Target, a cold-shock protein from Pseudomonadota: MIKGTVKWFNATKGFGFIQPDDGGKDAFVHISAVERAGISHLIEGQKIQFDLVTDGRSGKLSAENLKQVD

Starting nanobody, numbered sequentially along the chain: EVQLVESGGGVVQPGGSLRLSCAASGFSLSFAINYWYRQAAGIERELIASITSDGITRYVDSVKGRFTISRDNSENTMYLQMNSLRAEDTGLYYCASLRLLDRRYGDDFDFYWGQGTLVTVSS

Folding the sequences together gives this model.
């Protein structure tokens, strides 16, 4: 799992981005992954753990298996 | 020029079915994340279904088991099959597509909307 900080999340559009703490590329996150994690919403600046999953057709990375960090 | 054009909306009785279409031009749906949203009167537009570029589908709980999103890459068109329609499904239905542009910074993207197609479920 990777630790990161929510850069922004737009619940109406249903996506946002997470900045990895290690300085890697921002990770796309879809609202479906937020819902699967049982998280009601993401807030800018929130600490979160996640896995990076590669989309097999586009090659783009997205955040999955989100876990809140206390 | 990028366009998303919805069709297939109409008036239907409760329990009925409709199939919405979203035809894309100017880009390939197969390399985007594609969405259906709906907007009822007086309510903010809400995401109801999505399909990733590799075909993974997701739904909100209110439509699970009733709605199916699909994509035909050869026709560059996506669909929303709506079954067991209810009065609360009445609204304007939009398709949308998200293209991620820059892998170095993850918030460099294009997001395209259709113009919407009206679905009315008579009560």
């Amino acid at each position: 799992m990777i630790k990161g900080t929510v850069k922004w999340f737009n619940a109406t559009k249903g996506f946002g981005f997470i900045q990895p703490d290690d300085g890697g590329k921002d990770a796309f996150v879809h609202i479906s992954a937020v819902e699967r994690a049982g998280i009601s919403h993401l807030i800018e600046g929130q600490k979160i753990q996640f896995d990076l999953v590669t989309d097999g057709r586009s090659g783009k990375l997205s955040a999955e298996n989100l876990k809140q960090v206390d | 020029e990028v366009q998303l054009v919805e069709s297939g909306g109409g008036v239907v009785q409760p329990g009925g079915s409709l199939r919405l279409s979203c035809a894309a031009s100017g880009f390939s749906l197969s390399f985007a994340i594609n969405y259906w949203y709906r907007q009822a009167a007086g309510i903010e537009r809400e995401l109801i279904a999505s399909i990733t570029s590799d075909g993974i589908t997701r739904y909100v709980d209110s439509v699970k088991g009733r709605f199916t999103i699909s994509r035909d890459n050869s026709e560059n068109t996506m669909y929303l099959q709506m079954n067991s329609l209810r009065a609360e499904d009445t609204g304007l239905y939009y398709c949308a597509s998200l293209r991620l542009l820059d892998r170095r910074y993850g918030d460099d993207f294009d997001f395209y909307w259709g113009q919407g197609t009206l679905v009315t479920v008579s009560s």

All structures and binding outcomes here are computed predictions, not experimental measurements.

## Round 1

The binder replacements Asp107→Val and Phe111→Gln are together predicted to weaken binding relative to the start. They remove a charge and an aromatic ring from CDR3, but neither design can be placed reliably on the target, so contacts offer no explanation.

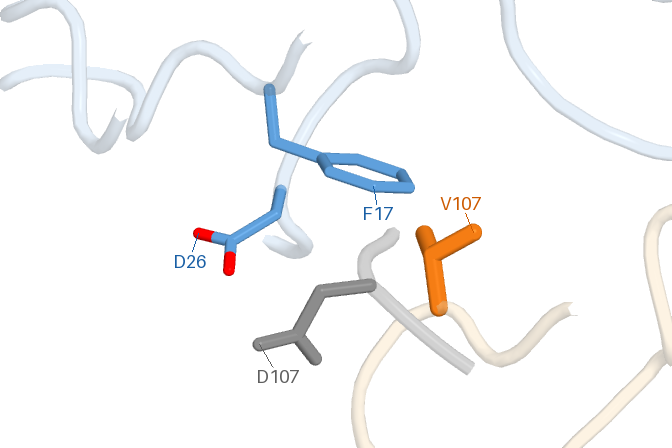
Asp107→Val near target Phe17 and Asp26, with the old binder laid onto the new pose (old side chain gray, new orange, target residues blue). Throughout, dashed lines are the polar contacts of just the one model drawn; the description keeps to bonds found in a majority of the models.

## Round 2

Arg58→Lys, in CDR2, gives a poorer predicted binder. Lysine keeps the positive charge without arginine's flat guanidinium group, but both poses are too uncertain to interpret. The start remains the incumbent.

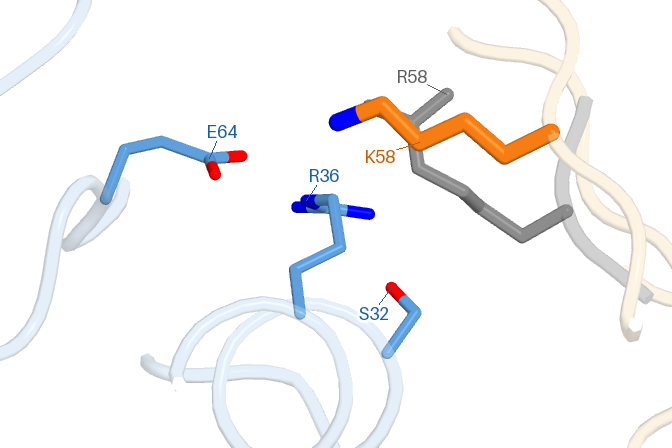
Arg58→Lys with target Ser32, Arg36 and Glu64.

## Round 3

Asp107→Thr is predicted to strengthen binding and is carried forward. A well-defined pose emerges, with this CDR3 threonine against target Asp26. Removing a negative charge beside that carboxylate plausibly relieves repulsion.

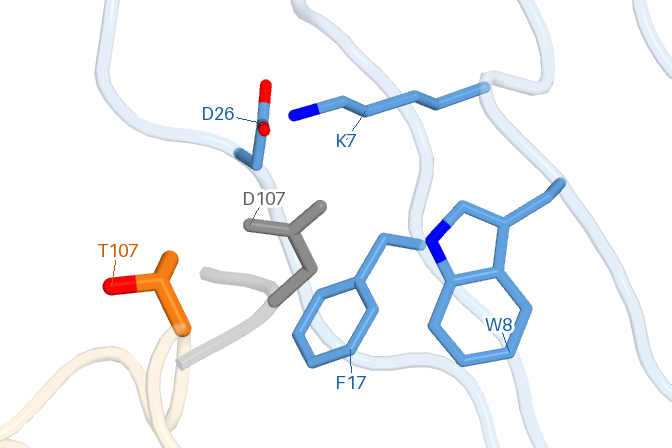
Asp107→Thr with target Lys7, Trp8, Phe17 and Asp26.

## Round 4

Ser30→Gln in CDR1 and Gly106→Ile in CDR3 bring a large predicted loss. In the incumbent, Ser30 rests against target Arg57 and hydrogen-bonds to it through the backbone, while Gly106 grazes target Phe17. The variant has no dependable pose. Isoleucine may crowd or stiffen the loop, though either replacement could be responsible.

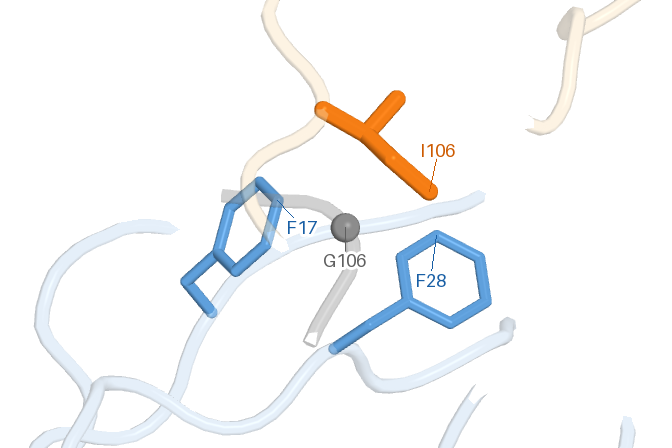
Gly106→Ile near target Phe17 and Phe28, with the variant laid onto the earlier design's pose.

## Round 5

With Ser50→Leu in CDR2, the modelled interaction gets much weaker. The serine only brushes target His30, and the leucine variant cannot be positioned with confidence. There may be too little room here for a bulky side chain.

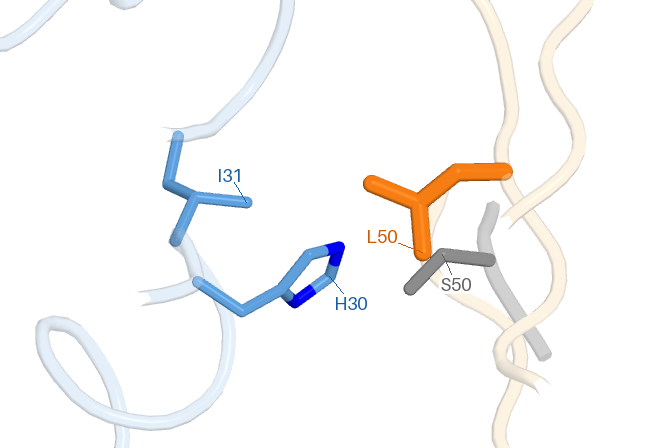
Ser50→Leu with target His30 and Ile31.

## Round 6

The Arg58→Glu variant is expected to be a weaker binder. The incumbent's arginine lies along target Ser32, Glu35 and Arg36, forming a salt bridge with Glu35 despite the nearby positive charge of Arg36. Charge reversal probably turns that bridge into repulsion, although the new pose is unresolved.

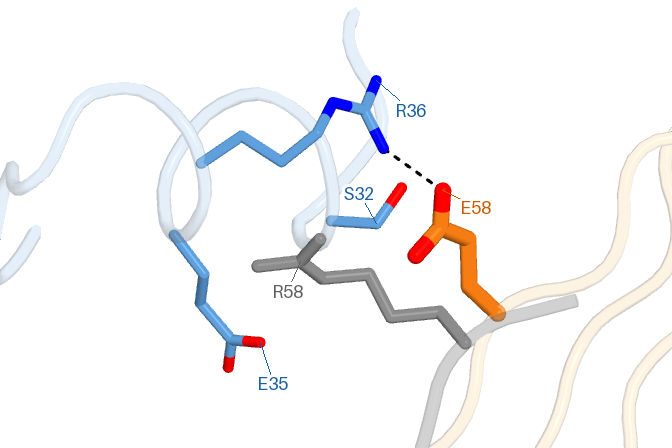
Arg58→Glu with target Ser32, Glu35 and Arg36.

## Round 7

Combining Ser30→Thr and Phe31→Ile is predicted to weaken binding. Both original CDR1 residues lean on target Arg57, with Ser30 adding its backbone hydrogen bond, whereas the variant's placement is uncertain. Two β-branched side chains may fit that arginine less well than a serine and a flat ring.

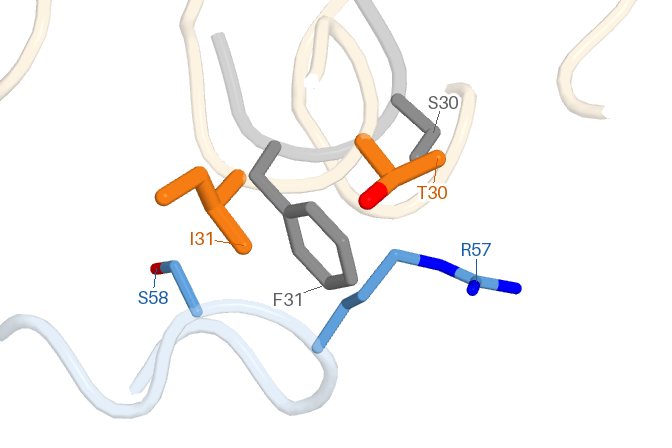
Ser30→Thr and Phe31→Ile with target Arg57 and Ser58.

## Round 8

Arg58→Lys, now in the Thr107 background, produces a large predicted loss. The variant lacks a reliable pose, even though lysine could in principle keep the salt bridge to target Glu35. Arginine's broad contact with target Ser32, Glu35 and Arg36 may therefore matter beyond its charge.

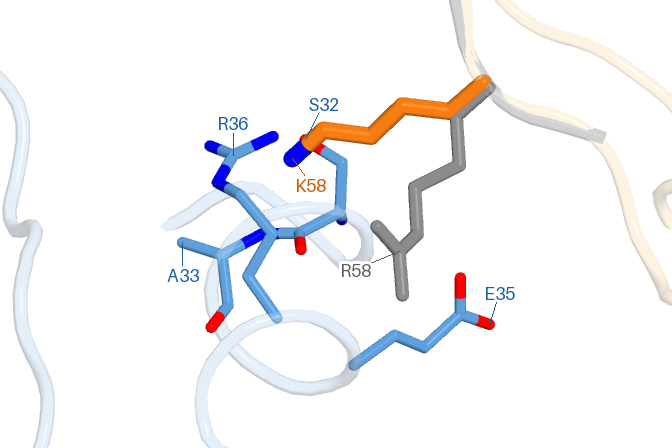
Arg58→Lys near target Ser32, Ala33, Glu35 and Arg36, with the variant laid onto the earlier design's pose.

## Round 9

Ser30→Gly with Arg58→Asn leaves predicted binding about unchanged, and the incumbent stays. Gly30 keeps the backbone hydrogen bond to target Arg57 but loses the packing, while Asn58 trades arginine's contacts for a hydrogen bond to target Arg36.

Elsewhere, binder Leu47 meets target His30 and binder Ser53 engages target Arg57 and Ser58, but binder Arg104 loses its backbone bond to target Leu61. These shifts seem to cancel.

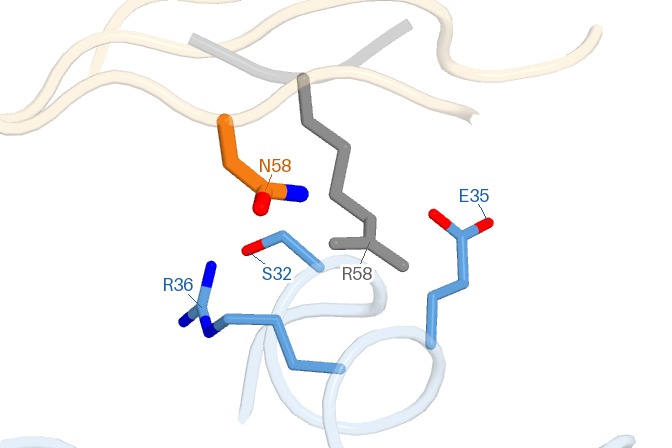
Arg58→Asn with target Ser32, Glu35 and Arg36.

## Round 10

Ser30→Glu plus Leu98→Met makes a far poorer predicted binder. The incumbent holds Ser30 against target Arg57 and its CDR3 Leu98 against target Phe15 and Phe28; the variant has no clear placement. Flexible methionine may fit those rings less snugly, but its effect is not separated from the glutamate's.

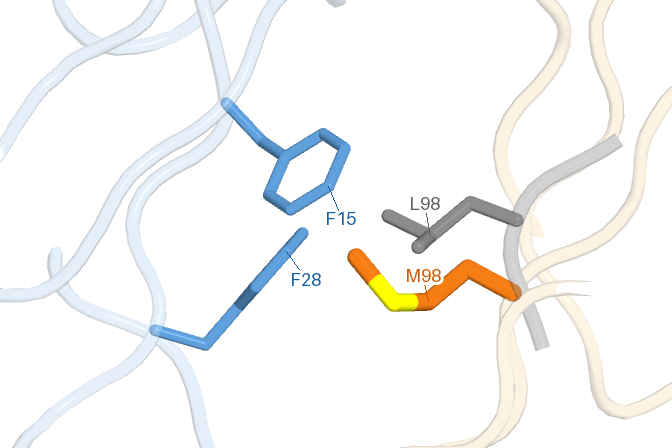
Leu98→Met with target Phe15 and Phe28.

## Round 11

With Tyr35→Gln in CDR1 and Arg58→Tyr, the modelled interaction gets stronger, and both are kept. Gln35 gives up packing against target His30 but preserves the hydrogen bond and adds another to the backbone of target Lys13. Tyr58 covers the target helix at Ile31, Ser32 and Glu35, shedding both the salt bridge and the like-charge contact with target Arg36.

Binder Ser53 also settles against target Arg57, while binder Asp61 approaches the similarly charged target Glu35. Either replacement could account for the predicted gain.

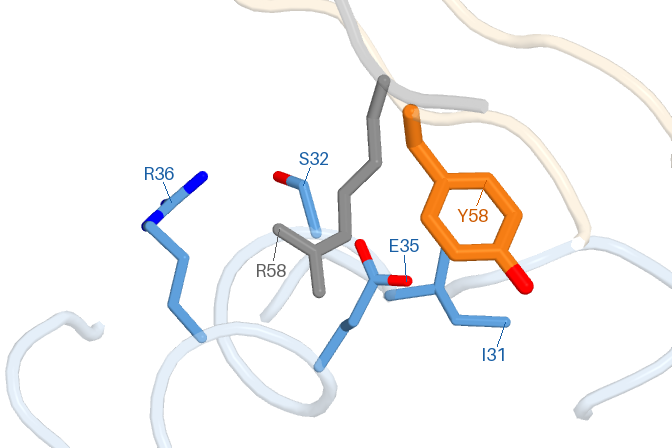
Arg58→Tyr with target Ile31, Ser32, Glu35 and Arg36.

## Round 12

Phe31→Ile and Phe111→Pro are predicted to weaken binding greatly. In the incumbent, Phe31 contacts target Arg57, and Phe111 contacts target Lys13 and Phe15. No trustworthy pose remains without these rings, and proline may additionally distort CDR3.

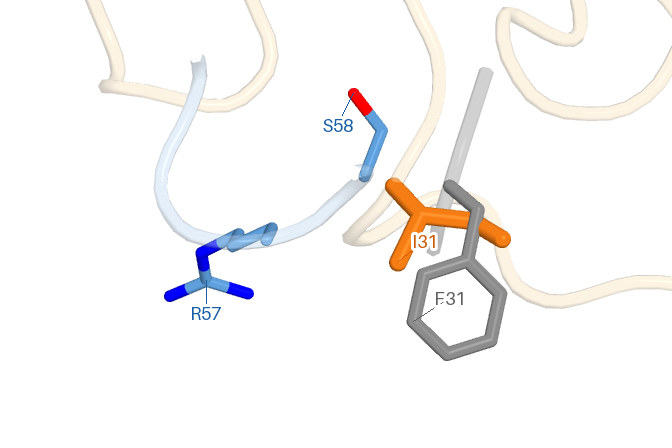
Phe31→Ile with target Arg57 and Ser58.

## Round 13

Pairing Tyr58→Leu with Thr107→Asp gives a predicted loss. Leu58 still touches target Ser32 but no longer Ile31 or Glu35. Asp107 forms a salt bridge with target Lys7, yet places its charge near target Asp26, where threonine sat. Binder Arg104 gains contact with target Leu61, and binder Asp61 leaves the vicinity of target Glu35. Reduced coverage of the helix is a plausible cause, though not an isolated one.

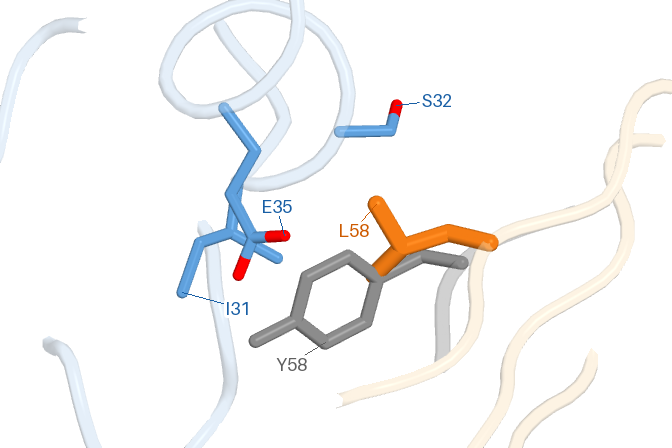
Tyr58→Leu with target Ile31, Ser32 and Glu35.

## Round 14

The CDR3 variant carrying Leu100→Tyr and Phe109→Leu is expected to be a weaker binder. Position 100 keeps target Lys60 but loses Phe28. Position 109 keeps target Phe15 and Phe17 while exchanging Trp8 for Phe28. Binder Asp54 also loses its backbone hydrogen bond to target Asp55. The original side chains apparently match this aromatic surface better.

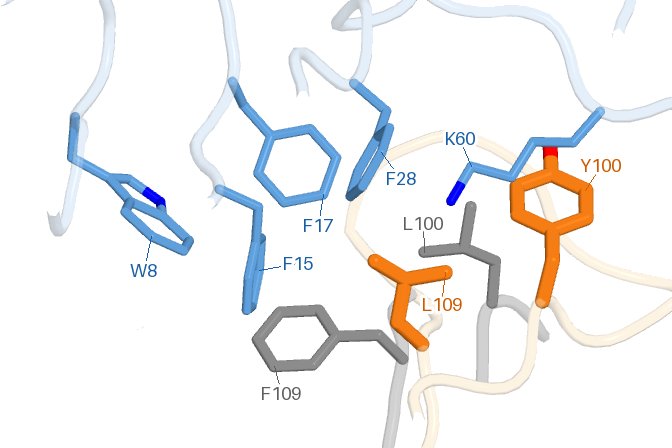
Leu100→Tyr and Phe109→Leu with target Trp8, Phe15, Phe17, Phe28 and Lys60.

## Round 15

Ser53→Asn, in CDR2, causes a large predicted loss. Serine hydrogen-bonds to target Asp55 and nestles against target Arg57, whereas asparagine merely rests on Asp55. Binder Phe31 loses target Arg57, and binder Asp54 loses its backbone bond to target Asp55, suggesting that the larger side chain unsettles its surroundings.

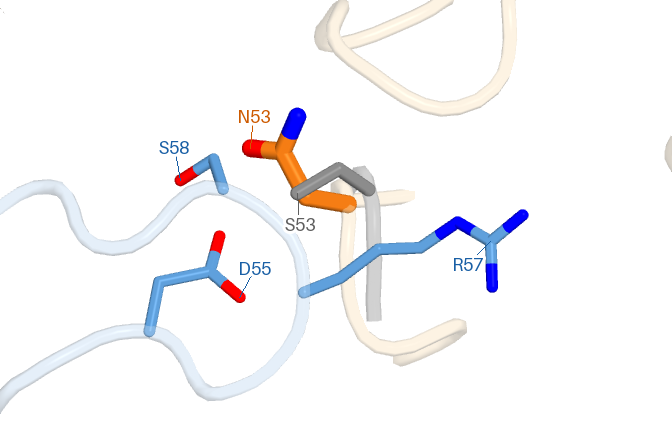
Ser53→Asn with target Asp55, Arg57 and Ser58.

## Round 16

After Tyr58→Leu and Asp102→Arg, the modelled interaction gets much weaker. The incumbent's Tyr58 covers the target helix, and its CDR3 Asp102 lightly touches target Lys25 and Lys60. The variant's pose is uncertain, but an arginine near those lysines could add repulsion to the loss of the ring.

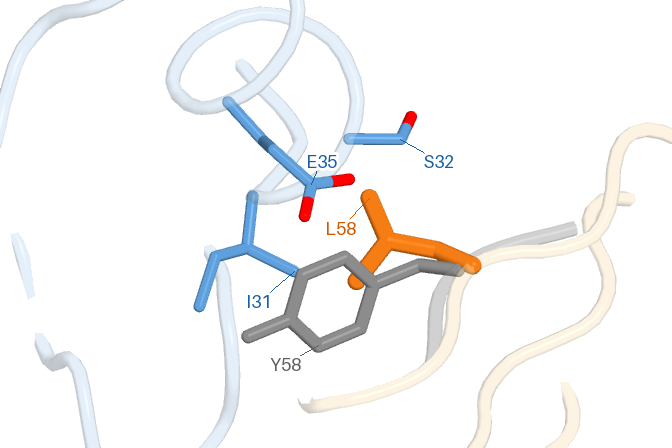
Tyr58→Leu near target Ile31, Ser32 and Glu35, with the variant laid onto the earlier design's pose.

## Round 17

Gln35→Glu yields a poorer predicted binder. The hydrogen bond to target His30 survives, but the one to the backbone of target Lys13 disappears. The likely reason is that glutamine's amide can donate a hydrogen to a backbone carbonyl, which a carboxylate cannot.

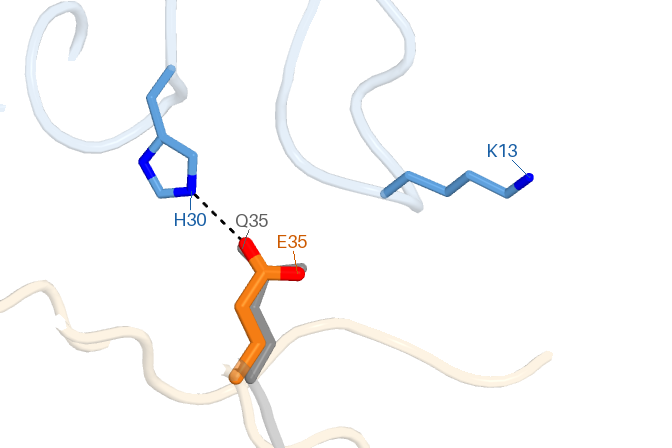
Gln35→Glu with target Lys13 and His30.

## Round 18

Arg103→Gly, in CDR3, brings a predicted gain and joins the incumbent. Arginine has no consistent partner, whereas glycine skims target Lys60 and neighboring binder Arg104 now rests on target Leu61. These modest contacts explain little, but greater loop flexibility or less positive charge near the lysine may help.

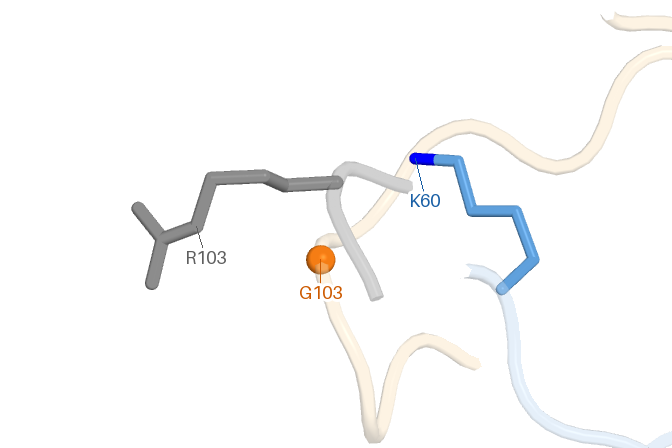
Arg103→Gly with target Lys60.

## Round 19

Tyr58→Phe with Thr107→Asp is predicted to strengthen binding, and both are retained. Phe58 maintains contact with target Ile31, Ser32 and Glu35, so the hydroxyl appears dispensable. Thr107 only grazes target Phe17, Lys25 and Asp26 in the incumbent. Asp107 forms a salt bridge with target Lys7, hydrogen-bonds to target Trp8 and lies against target Phe17, although the like charge of Asp26 remains close.

Binder Asp102 gains a salt bridge with target Lys60, and binder Trp113 meets target Lys13. Binder Arg104 and Tyr105 lose packing against target Leu61, and Tyr105 also against target Lys25. The contrast with round 13 may reflect the preserved ring or the presence of Gly103.

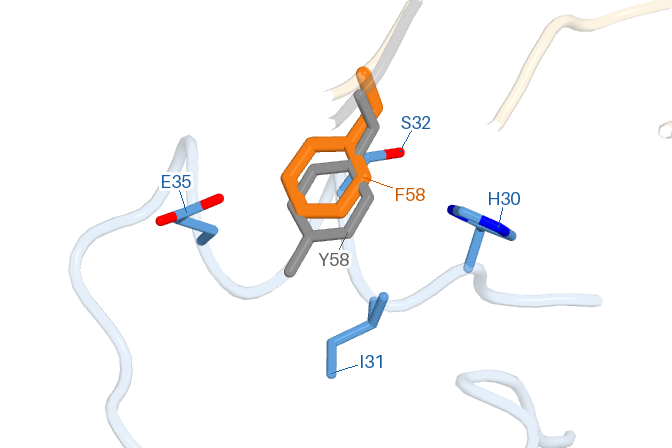
Tyr58→Phe with target His30, Ile31, Ser32 and Glu35.

## Final design

The round 19 variant ranks best overall: EVQLVESGGGVVQPGGSLRLSCAASGFSLSFAINQWYRQAAGIERELIASITSDGITFYVDSVKGRFTISRDNSENTMYLQMNSLRAEDTGLYYCASLRLLDGRYGDDFDFYWGQGTLVTVSS

It is expected to be a far stronger binder than the start, and its interface is modelled with confidence. The net replacements are Tyr35→Gln, Arg58→Phe and Arg103→Gly, with position 107 back at aspartate.

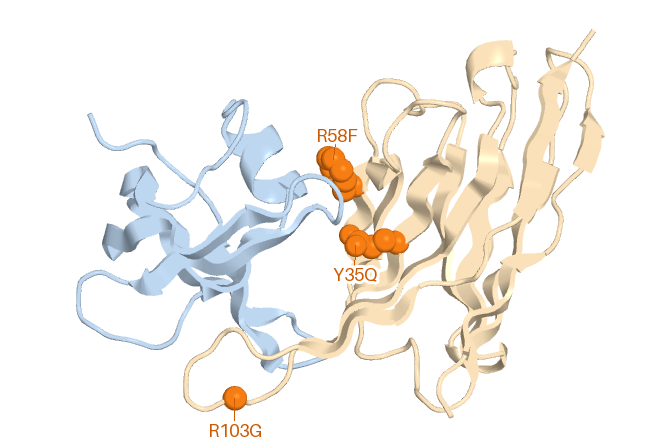
The final complex, with the target pale blue, the binder pale orange and side chains that differ from the start as orange spheres.

## What the predictions favor

The predictions favor hydrophobic CDR3 side chains, namely Leu98, Leu100, Phe109 and Phe111, over the target's aromatic patch of Trp8, Phe15, Phe17 and Phe28. Around this core, they prefer an aromatic ring at binder position 58 against the target helix and a neutral amide at 35 beside target His30. Binder Phe31 and a small hydroxyl at 53 suit the target loop around Asp55 and Arg57, and glycine is preferred to arginine at binder position 103. Position 107 depends on context, with threonine favored in the starting background and aspartate accommodated alongside Phe58 and Gly103.

Single replacements argue against extra bulk at binder positions 50 and 53, glutamate at 35, and lysine or glutamate at 58. Paired replacements argue, less specifically, against leucine at 58, arginine at 102, isoleucine at 106, methionine at 98, tyrosine at 100, and removing the rings at 31, 109 or 111.